# Shaping a minibinder for a Flavobacteriaceae STAS/SEC14 protein

We begin with a 63-residue minibinder whose two helices lie against a STAS/SEC14 domain-containing protein from Flavobacteriaceae. Every structure and binding outcome here comes from computation, not measurement.

Here is the target, possibly one domain of the full protein: MKVYQGEYLSIAFEEENNRFINFWNSTPKDLASFKNELLNYLESLKKFNPTQIIWLQQNFTHQIDNSTKLWVEENILKPRFKAGYVKVDKDGFHPIAFVVGKDVLSHMEVMGVFDEPNPSVFKPKHFATEQDARNWLDHKLELAPQKNLKTEILYKGLDANGKAII

And here is the starting design: GRYLTYERFKRDMSRQSRRALRRARRALRALAASSSDGRAVRRFSRRILRHAEILLDDAFIFA

Predicted complex (target, then binder):
């Protein structure tokens, strides 16, 4: 069920999964439009109070300056926590999945940036596809076909020891 | 279920971000030490660190 449609952001609520699907149609043209979309996201959170979120961000370029990060902290994040719009599942988590470009994800996996368990209640995790994010949120073990790490390393110009092949 | 406050969330995410960036920098220093092509390693390192910062910001900003 679509619960919000702005110029840049659309939000659907999957009632059976208590889940938001947040889709950035494109990158907001200015800061005021970005802030307006996030304020409507907050209002949607207050109304539906999901336990799970997927952000579809393949069309969003994330270059947010420090003053905008402070604005998000004061106007979105703090109100979200103060009002209790972080509803947890039976395991005590509010998982958030981010669907991003495959090249970005592959670079981070090669370097092991996300190897440590995440202590946040949000368990933030990045995926190359919406289906993988859904599989993770549904607690399914079905994985994308196992990637050959040697092939991925060679594609990025490194050998199995992390040495540049060029 | 853990009690959820913004202060605890911010602390946990900041700690996670610092740890992740330290791991990335450590891995990139090791790559540089084992590589004969310093220019390629420096270019790759800048790309990796930029992507790491973007993904970590996602986990904070869009929570």

The binder's first helix sets Tyr6 and Phe9 against target Phe81 and forms salt bridges with target Glu73 and Glu116. Its second helix runs past target Met108 and places Phe62 in a largely aromatic pocket. Each variant is built on the running best, at first this design, and compared with it.

## G1H, F9W and D57H

In the binder, Gly1 has no lasting partner, Phe9 rests on target Phe81 and Phe122, and Asp57 pairs with target Lys69. With all three mutated, predicted binding is reduced, and no reliable complex emerges. Tryptophan may crowd its aromatic neighbours, but we cannot separate the mutations.

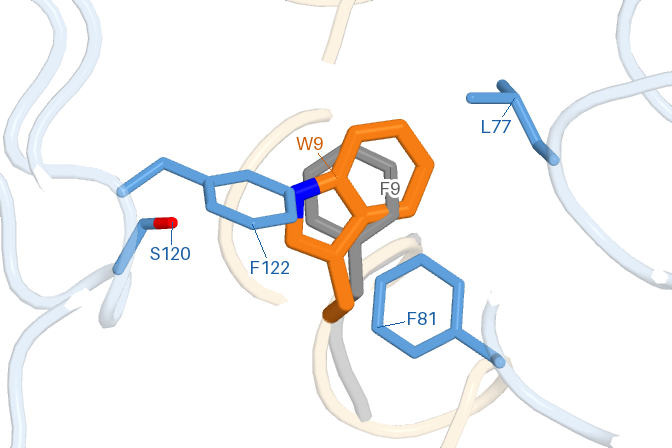
F9W beside target Phe81 and Phe122, with the old side chain gray, the new one orange and target residues blue. These views use one predicted model apiece and draw its polar contacts as dashes; the description keeps to bonds found in a majority of the models.

## Y6H and F9M

Phe9 now changes alongside Tyr6, which hydrogen-bonds to target Glu73 and lies against Leu77, Lys78 and Phe81. Predicted binding is again reduced, leaving the binder's placement uncertain. Perhaps this patch needs the broad faces of the original rings.

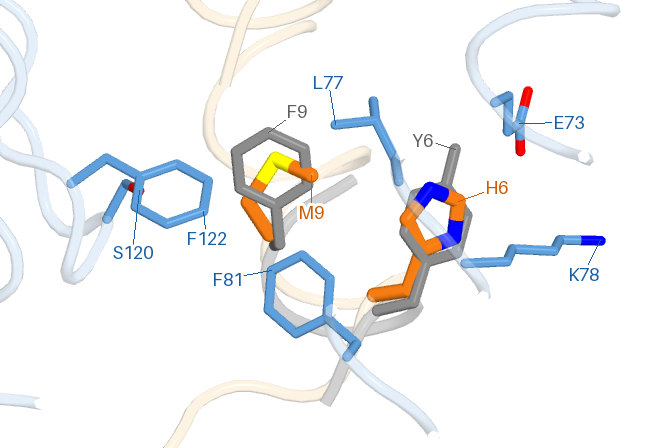
Y6H and F9M near target Glu73, Phe81 and Phe122.

## Y6W and I61M

Here Tyr6 trades its hydroxyl-bearing ring for a larger one, while methionine replaces Ile61, which touches target Ile64, Lys69 and Val72. The pair reduces predicted binding. With no dependable structure, we can only suspect a poorer fit at one or both sites.

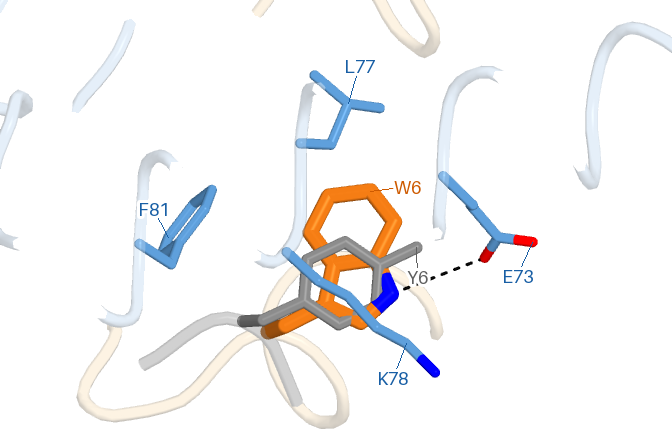
Y6W among target Glu73, Leu77, Lys78 and Phe81.

## Y3V and F60L

Two binder rings become aliphatic: Tyr3, which makes no consistent contact, and Phe60, which leans on target Leu77. Predicted binding is improved, and both mutations enter the running best.

Val3 remains free, and Leu60 only grazes target Val72 and Leu77. Elsewhere, binder Asp58 gains a hydrogen bond to target His126, and binder Leu31 meets target Tyr155. The helices may settle differently, since the mutated residues' own contacts do not explain the gain.

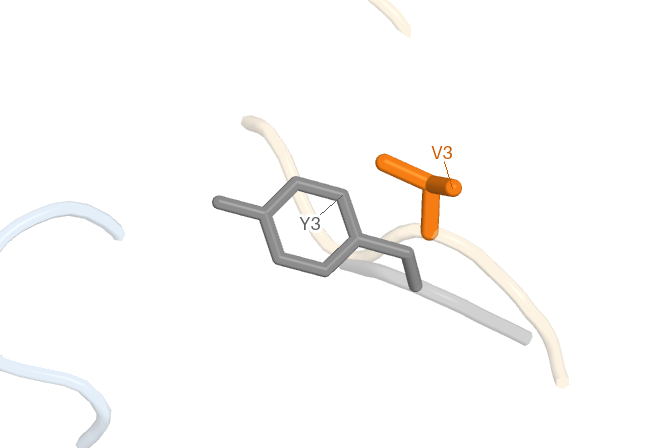
Y3V, with no target residue near enough to draw.

## I48V and I61Q

Consider two binder isoleucines: Ile48 sits on target His107, Met108 and Met111, and Ile61 on target Ile64 and Lys69. Shortening one and making the other polar sharply reduces predicted binding. No convincing arrangement is found, plausibly because both mutations take away hydrophobic surface.

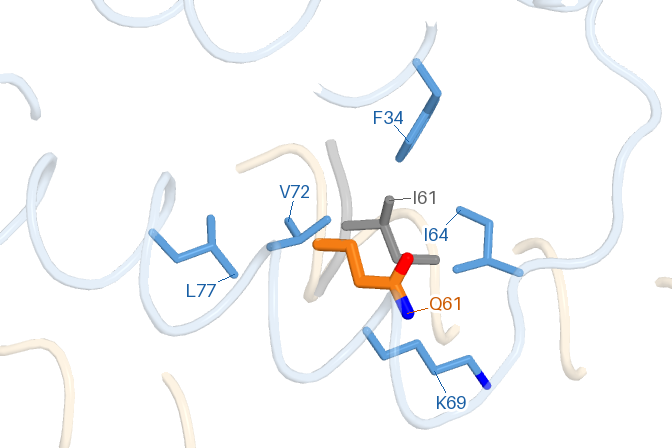
I61Q near target Ile64, Lys69 and Val72.

## R19H, F44A and L60M

Arg19 forms a salt bridge with target Glu116, Phe44 covers target His107 and Leu158, and Leu60 skims target Val72 and Leu77. For this variant, predicted binding is reduced. His19 and Met60 hardly reach the target, and Ala44 has no regular partner. Losing the charge pair or the ring could account for it.

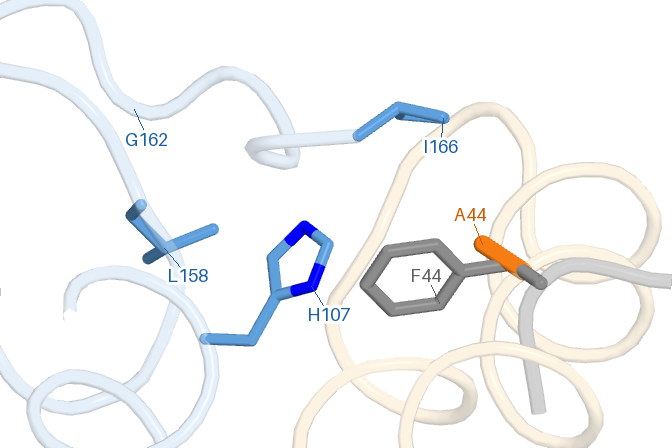
F44A beside target His107 and Leu158.

## Y6H, I48M and L60I

These mutations alter Tyr6 at target Glu73, Ile48 at target Met108, and Leu60 at the edge of target Leu77. Predicted binding is greatly reduced.

His6 keeps tyrosine's neighbours but lacks its hydrogen bond, Met48 leaves target Met108, and Ile60 stays peripheral. Binder Asp58 also lets go of target His126. Several losses probably add up.

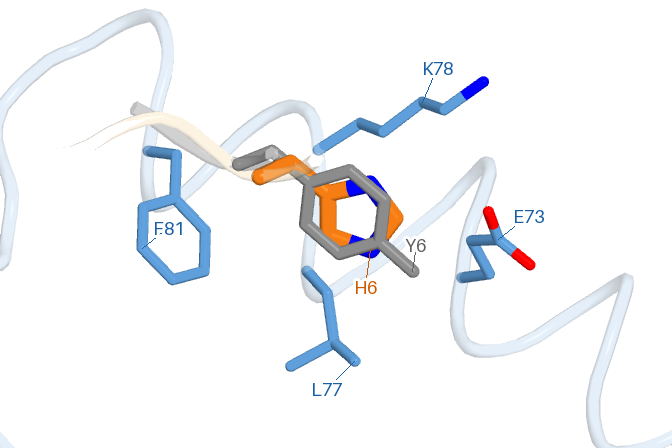
Y6H with target Glu73, Leu77, Lys78 and Phe81.

## A27W, A40M and L55P

Ala27 touches target Met111, while Ala40 is unengaged. Leu55 nestles among target Val104, Met108, Phe114 and His126, with a backbone hydrogen bond to that histidine. Mutating the three reduces predicted binding.

The binder shifts: Trp27 finds target Val110, Ile153 and Leu154, and Met40 finds target Ile165, but Pro55 loses the hydrogen bond and target Phe114. Proline tends to distort helices, which may outweigh the new contacts.

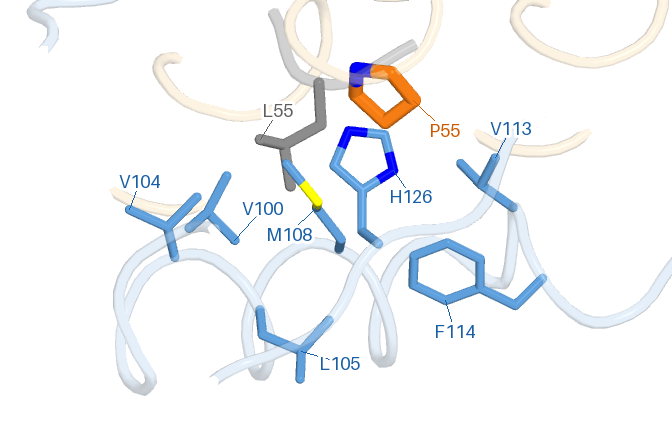
L55P near target Met108, Val113, Phe114 and His126.

## R23L, L28A and D58E

Arg23 hydrogen-bonds to the target backbone at Gly112 and Val113 and pairs with target Glu116. Leu28 meets target Met111, and Asp58 contacts target Phe98 and His126. Predicted binding is strongly reduced, and the complex cannot be modelled with confidence. Leucine cannot supply arginine's polar bonds, a likely cost, though the other mutations may contribute.

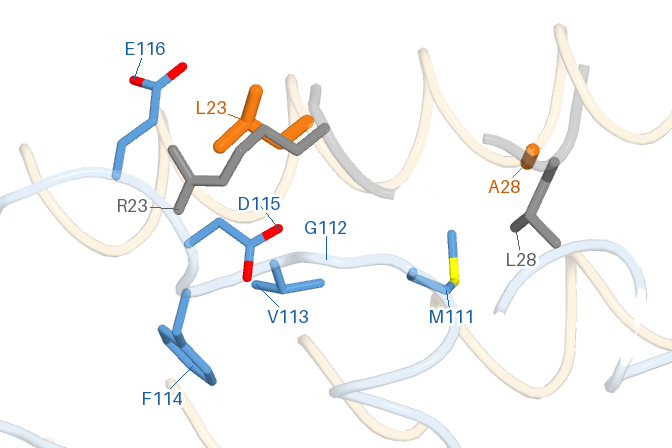
R23L and L28A along target Met111 through Glu116.

## Q16H, H51T, D58W and L60Y

Gln16 lies against target Glu116, and Asp58 hydrogen-bonds to target His126. His51 merely brushes target Val104 and Met108, as Leu60 does target Val72 and Leu77. Together the four mutations improve predicted binding, giving a new running best.

His16 hydrogen-bonds to the target's Asn118 and Glu116 backbone, and Thr51 settles on target Met108. Trp58 reaches target Gln57, Phe60 and Val100, while Tyr60 hydrogen-bonds to target Glu73. Rings that both pack and hydrogen-bond seem to suit this mixed surface, although no single mutation earns the credit.

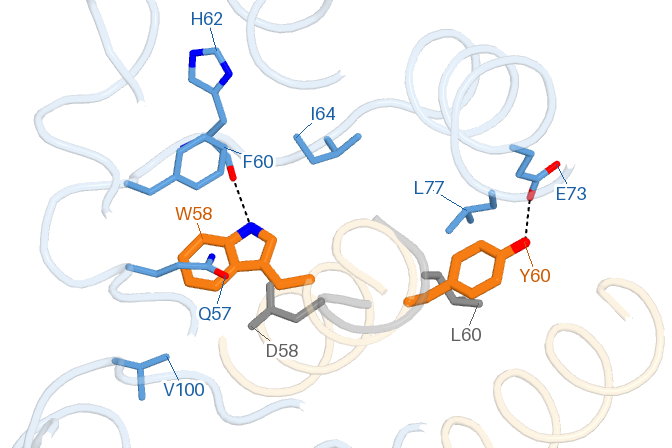
D58W and L60Y near target Gln57, Phe60, Glu73 and Leu77.

## D37E, I54K and A63M

Asp37 has no steady partner, and Ile54 touches target Gln63. The terminal Ala63 rests on target Phe122, its backbone bonded to target Tyr41. The result is a large reduction in predicted binding.

Glu37 stays free and Lys54 makes only glancing contact, yet Met63 adds target Arg80, Ile96 and Pro124. Meanwhile, binder Met13 loses target Pro124, and binder His16 loses its bond to target Asn118. The longer terminal side chain may displace the first helix.

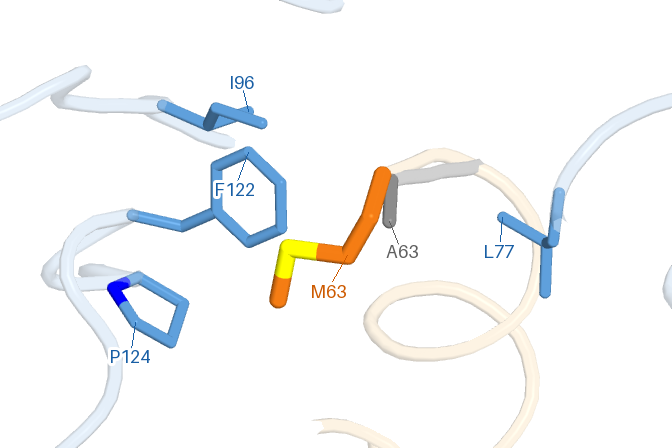
A63M beside target Ile96, Phe122 and Pro124.

## D57W and Y60I

Asp57 holds a salt bridge to target Lys69, and Tyr60 a hydrogen bond to target Glu73. Replacing both leaves predicted binding reduced. Trp57 still lies on the lysine, but Ile60 scarcely reaches target Leu77, and binder His16 loses its hydrogen bonds. The missing tyrosine is a plausible cause, though it is not isolated.

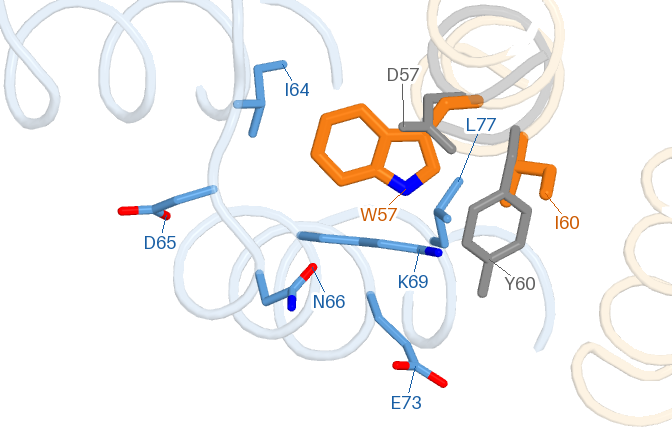
D57W and Y60I near target Lys69, Glu73 and Leu77.

## L4I, L31P and F62Y

Leu4 touches target Val121, Leu31 now has no stable contact, and Phe62 fills the pocket that includes target Trp24, Phe34, Leu38 and Trp55. Predicted binding is severely reduced.

Ile4 adds target Phe81, Pro31 stays clear, and Tyr62 remains in the pocket but loses target Phe60. Burying a hydroxyl among nonpolar groups may be costly, and so may putting proline in the first helix.

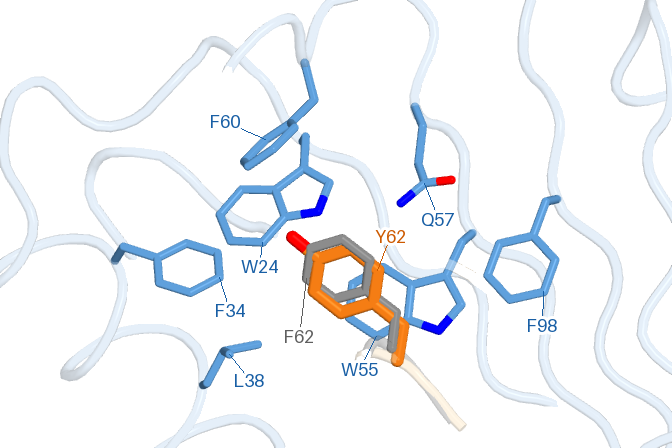
F62Y among target Trp24, Phe34, Leu38 and Trp55.

## R15D, F44Y and D57L

Arg15 makes no persistent contact, Phe44 leans on target His107, and Asp57 pairs with target Lys69. This time predicted binding is improved, and we carry all three forward.

Asp15 remains unengaged. Tyr44 hydrogen-bonds to target His107 and also touches Met111 and Gly157, while Leu57 lies across target Ile64 and Lys69. The salt bridge is dispensable in this combination, perhaps because lysine's long stem also offers a nonpolar surface.

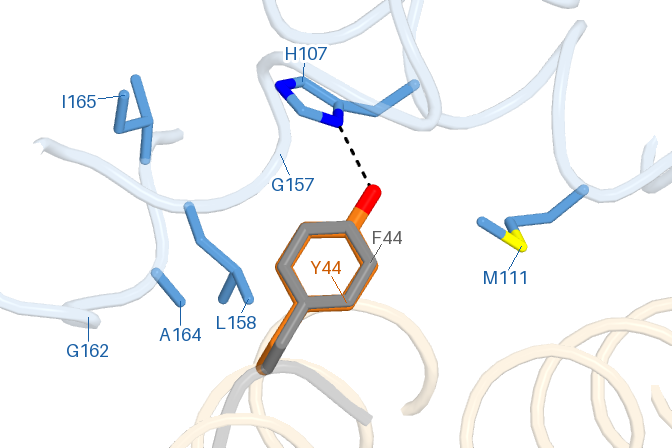
F44Y beside target His107, Met111 and Gly157.

## D12E and W58Y

Asp12 only just reaches target Pro119, and Trp58 rests on target Gln57 and Phe60. Mutating them improves predicted binding, so this variant becomes the running best.

Glu12 meets target Pro119 and Ser120. Tyr58 keeps target Phe60 and hydrogen-bonds to the backbone of target His62, and binder Tyr6 recovers its bond to target Glu73. Longer reach and a well-placed hydroxyl may both help.

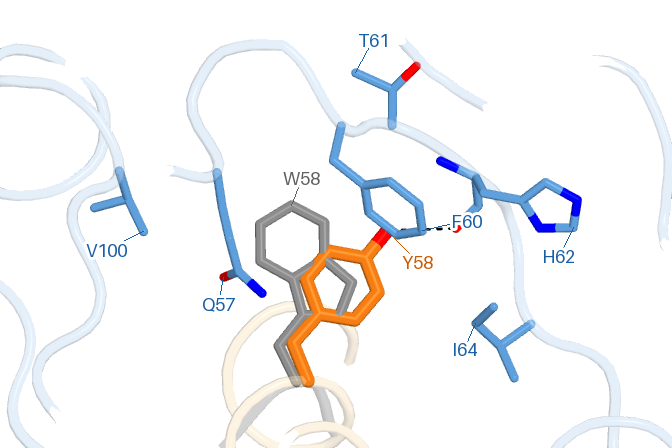
W58Y near target Gln57, Phe60 and His62.

## A40E, R50E, A52Q and L56H

Ala40 now touches target Lys163, and Ala52 target Val113. Arg50 brushes target Gln63, and Leu56 skims target Val113 and Phe114. We see predicted binding greatly reduced, with no trustworthy placement. Polar groups at binder positions 52 and 56 may suit their hydrophobic neighbours poorly, but we have no contacts to check.

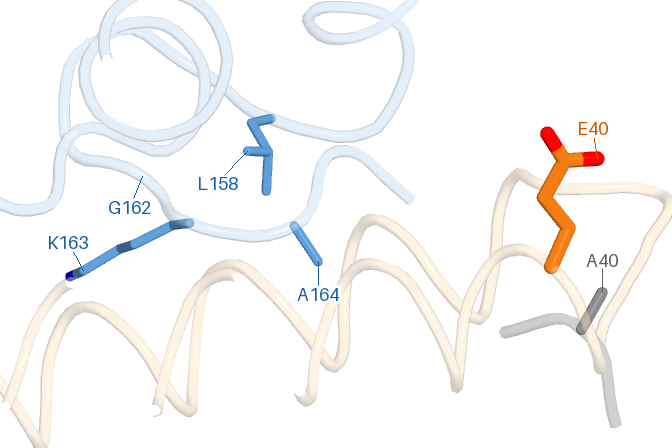
A40E near target Leu158, Gly162 and Lys163.

## F9Y, A20Q, A24L and Y58W

Phe9 contacts target Phe81, Ser120 and Phe122. Ala20 sits on target Val113, which Ala24 grazes, and Tyr58 bonds to the backbone of target His62. Predicted binding comes out reduced.

Tyr9 exchanges target Ser120 for Leu77, Gln20 makes only faint contact, and Leu24 finds target Val110. Trp58 lacks the backbone bond, and binder Lys10 loses its salt bridge to target Glu73. These losses may outweigh the hydrogen bonds that binder Glu12 gains.

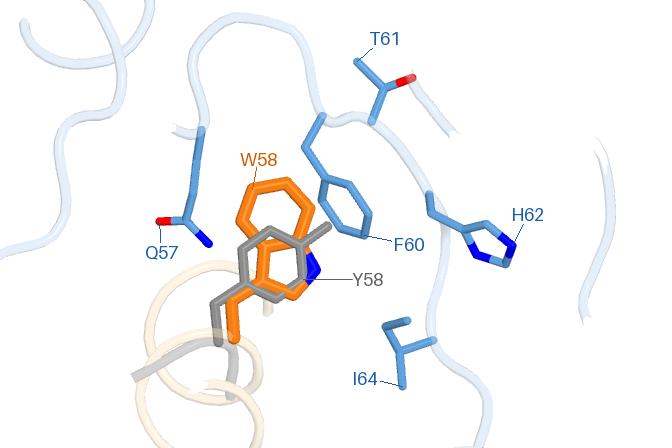
Y58W beside target Phe60, Thr61 and His62.

## Y6L and A52Y

One tyrosine leaves binder position 6, where it bonds to target Glu73, and another replaces Ala52 against target Val113. Predicted binding is sharply reduced. Leu6 keeps target Leu77, Lys78 and Phe81 but loses Glu73, while Tyr52 spreads onto target Met108 and Met111. The lost hydrogen bond, crowding at position 52, or both could be responsible.

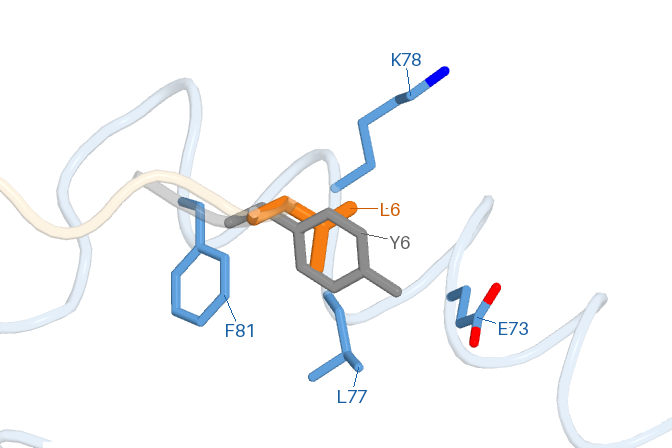
Y6L among target Glu73, Leu77, Lys78 and Phe81.

## The design and its target

The overall best is the variant that adds D12E and W58Y. It has a confidently modelled interface, and predicted binding is greatly improved over the start. In all, it carries Y3V, D12E, R15D, Q16H, F44Y, H51T, D57L, D58Y and F60Y.

Here is its sequence: GRVLTYERFKREMSDHSRRALRRARRALRALAASSSDGRAVRRYSRRILRTAEILLLYAYIFA

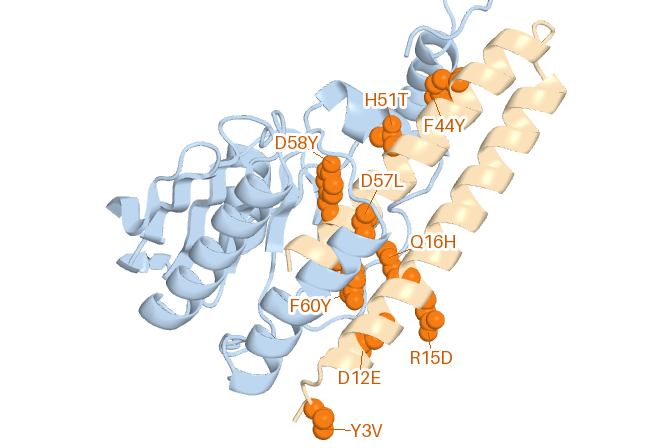
The whole final complex, with the target pale blue, the binder pale orange and side chains that differ from the start as orange spheres.

So what does this target want? Mutations always come in groups here, so each preference is an inference. The predictions favor a hydrophobic face on the binder's second helix: Phe62 in the aromatic pocket, Ile48 and Leu55 on target Met108, and Leu57 and Ile61 on target Ile64. On the first helix, they favor keeping Phe9 against target Phe81 and Phe122.

Around that core, they favor rings that also hydrogen-bond: binder Tyr6 and Tyr60 to target Glu73, Tyr44 to target His107, Tyr58 to the backbone of target His62, and His16 to target Asn118. Binder Lys10, Arg19 and Arg23 complement the target's glutamates, and Glu12 reaches the target loop at Pro119.

The predictions disfavor variants that put proline in a helix, add polarity at binder positions 61 or 62, replace Tyr6, or enlarge the alanines at positions 20, 52 and 63. At those alanines they favor staying small, even when a larger side chain touches more of the target.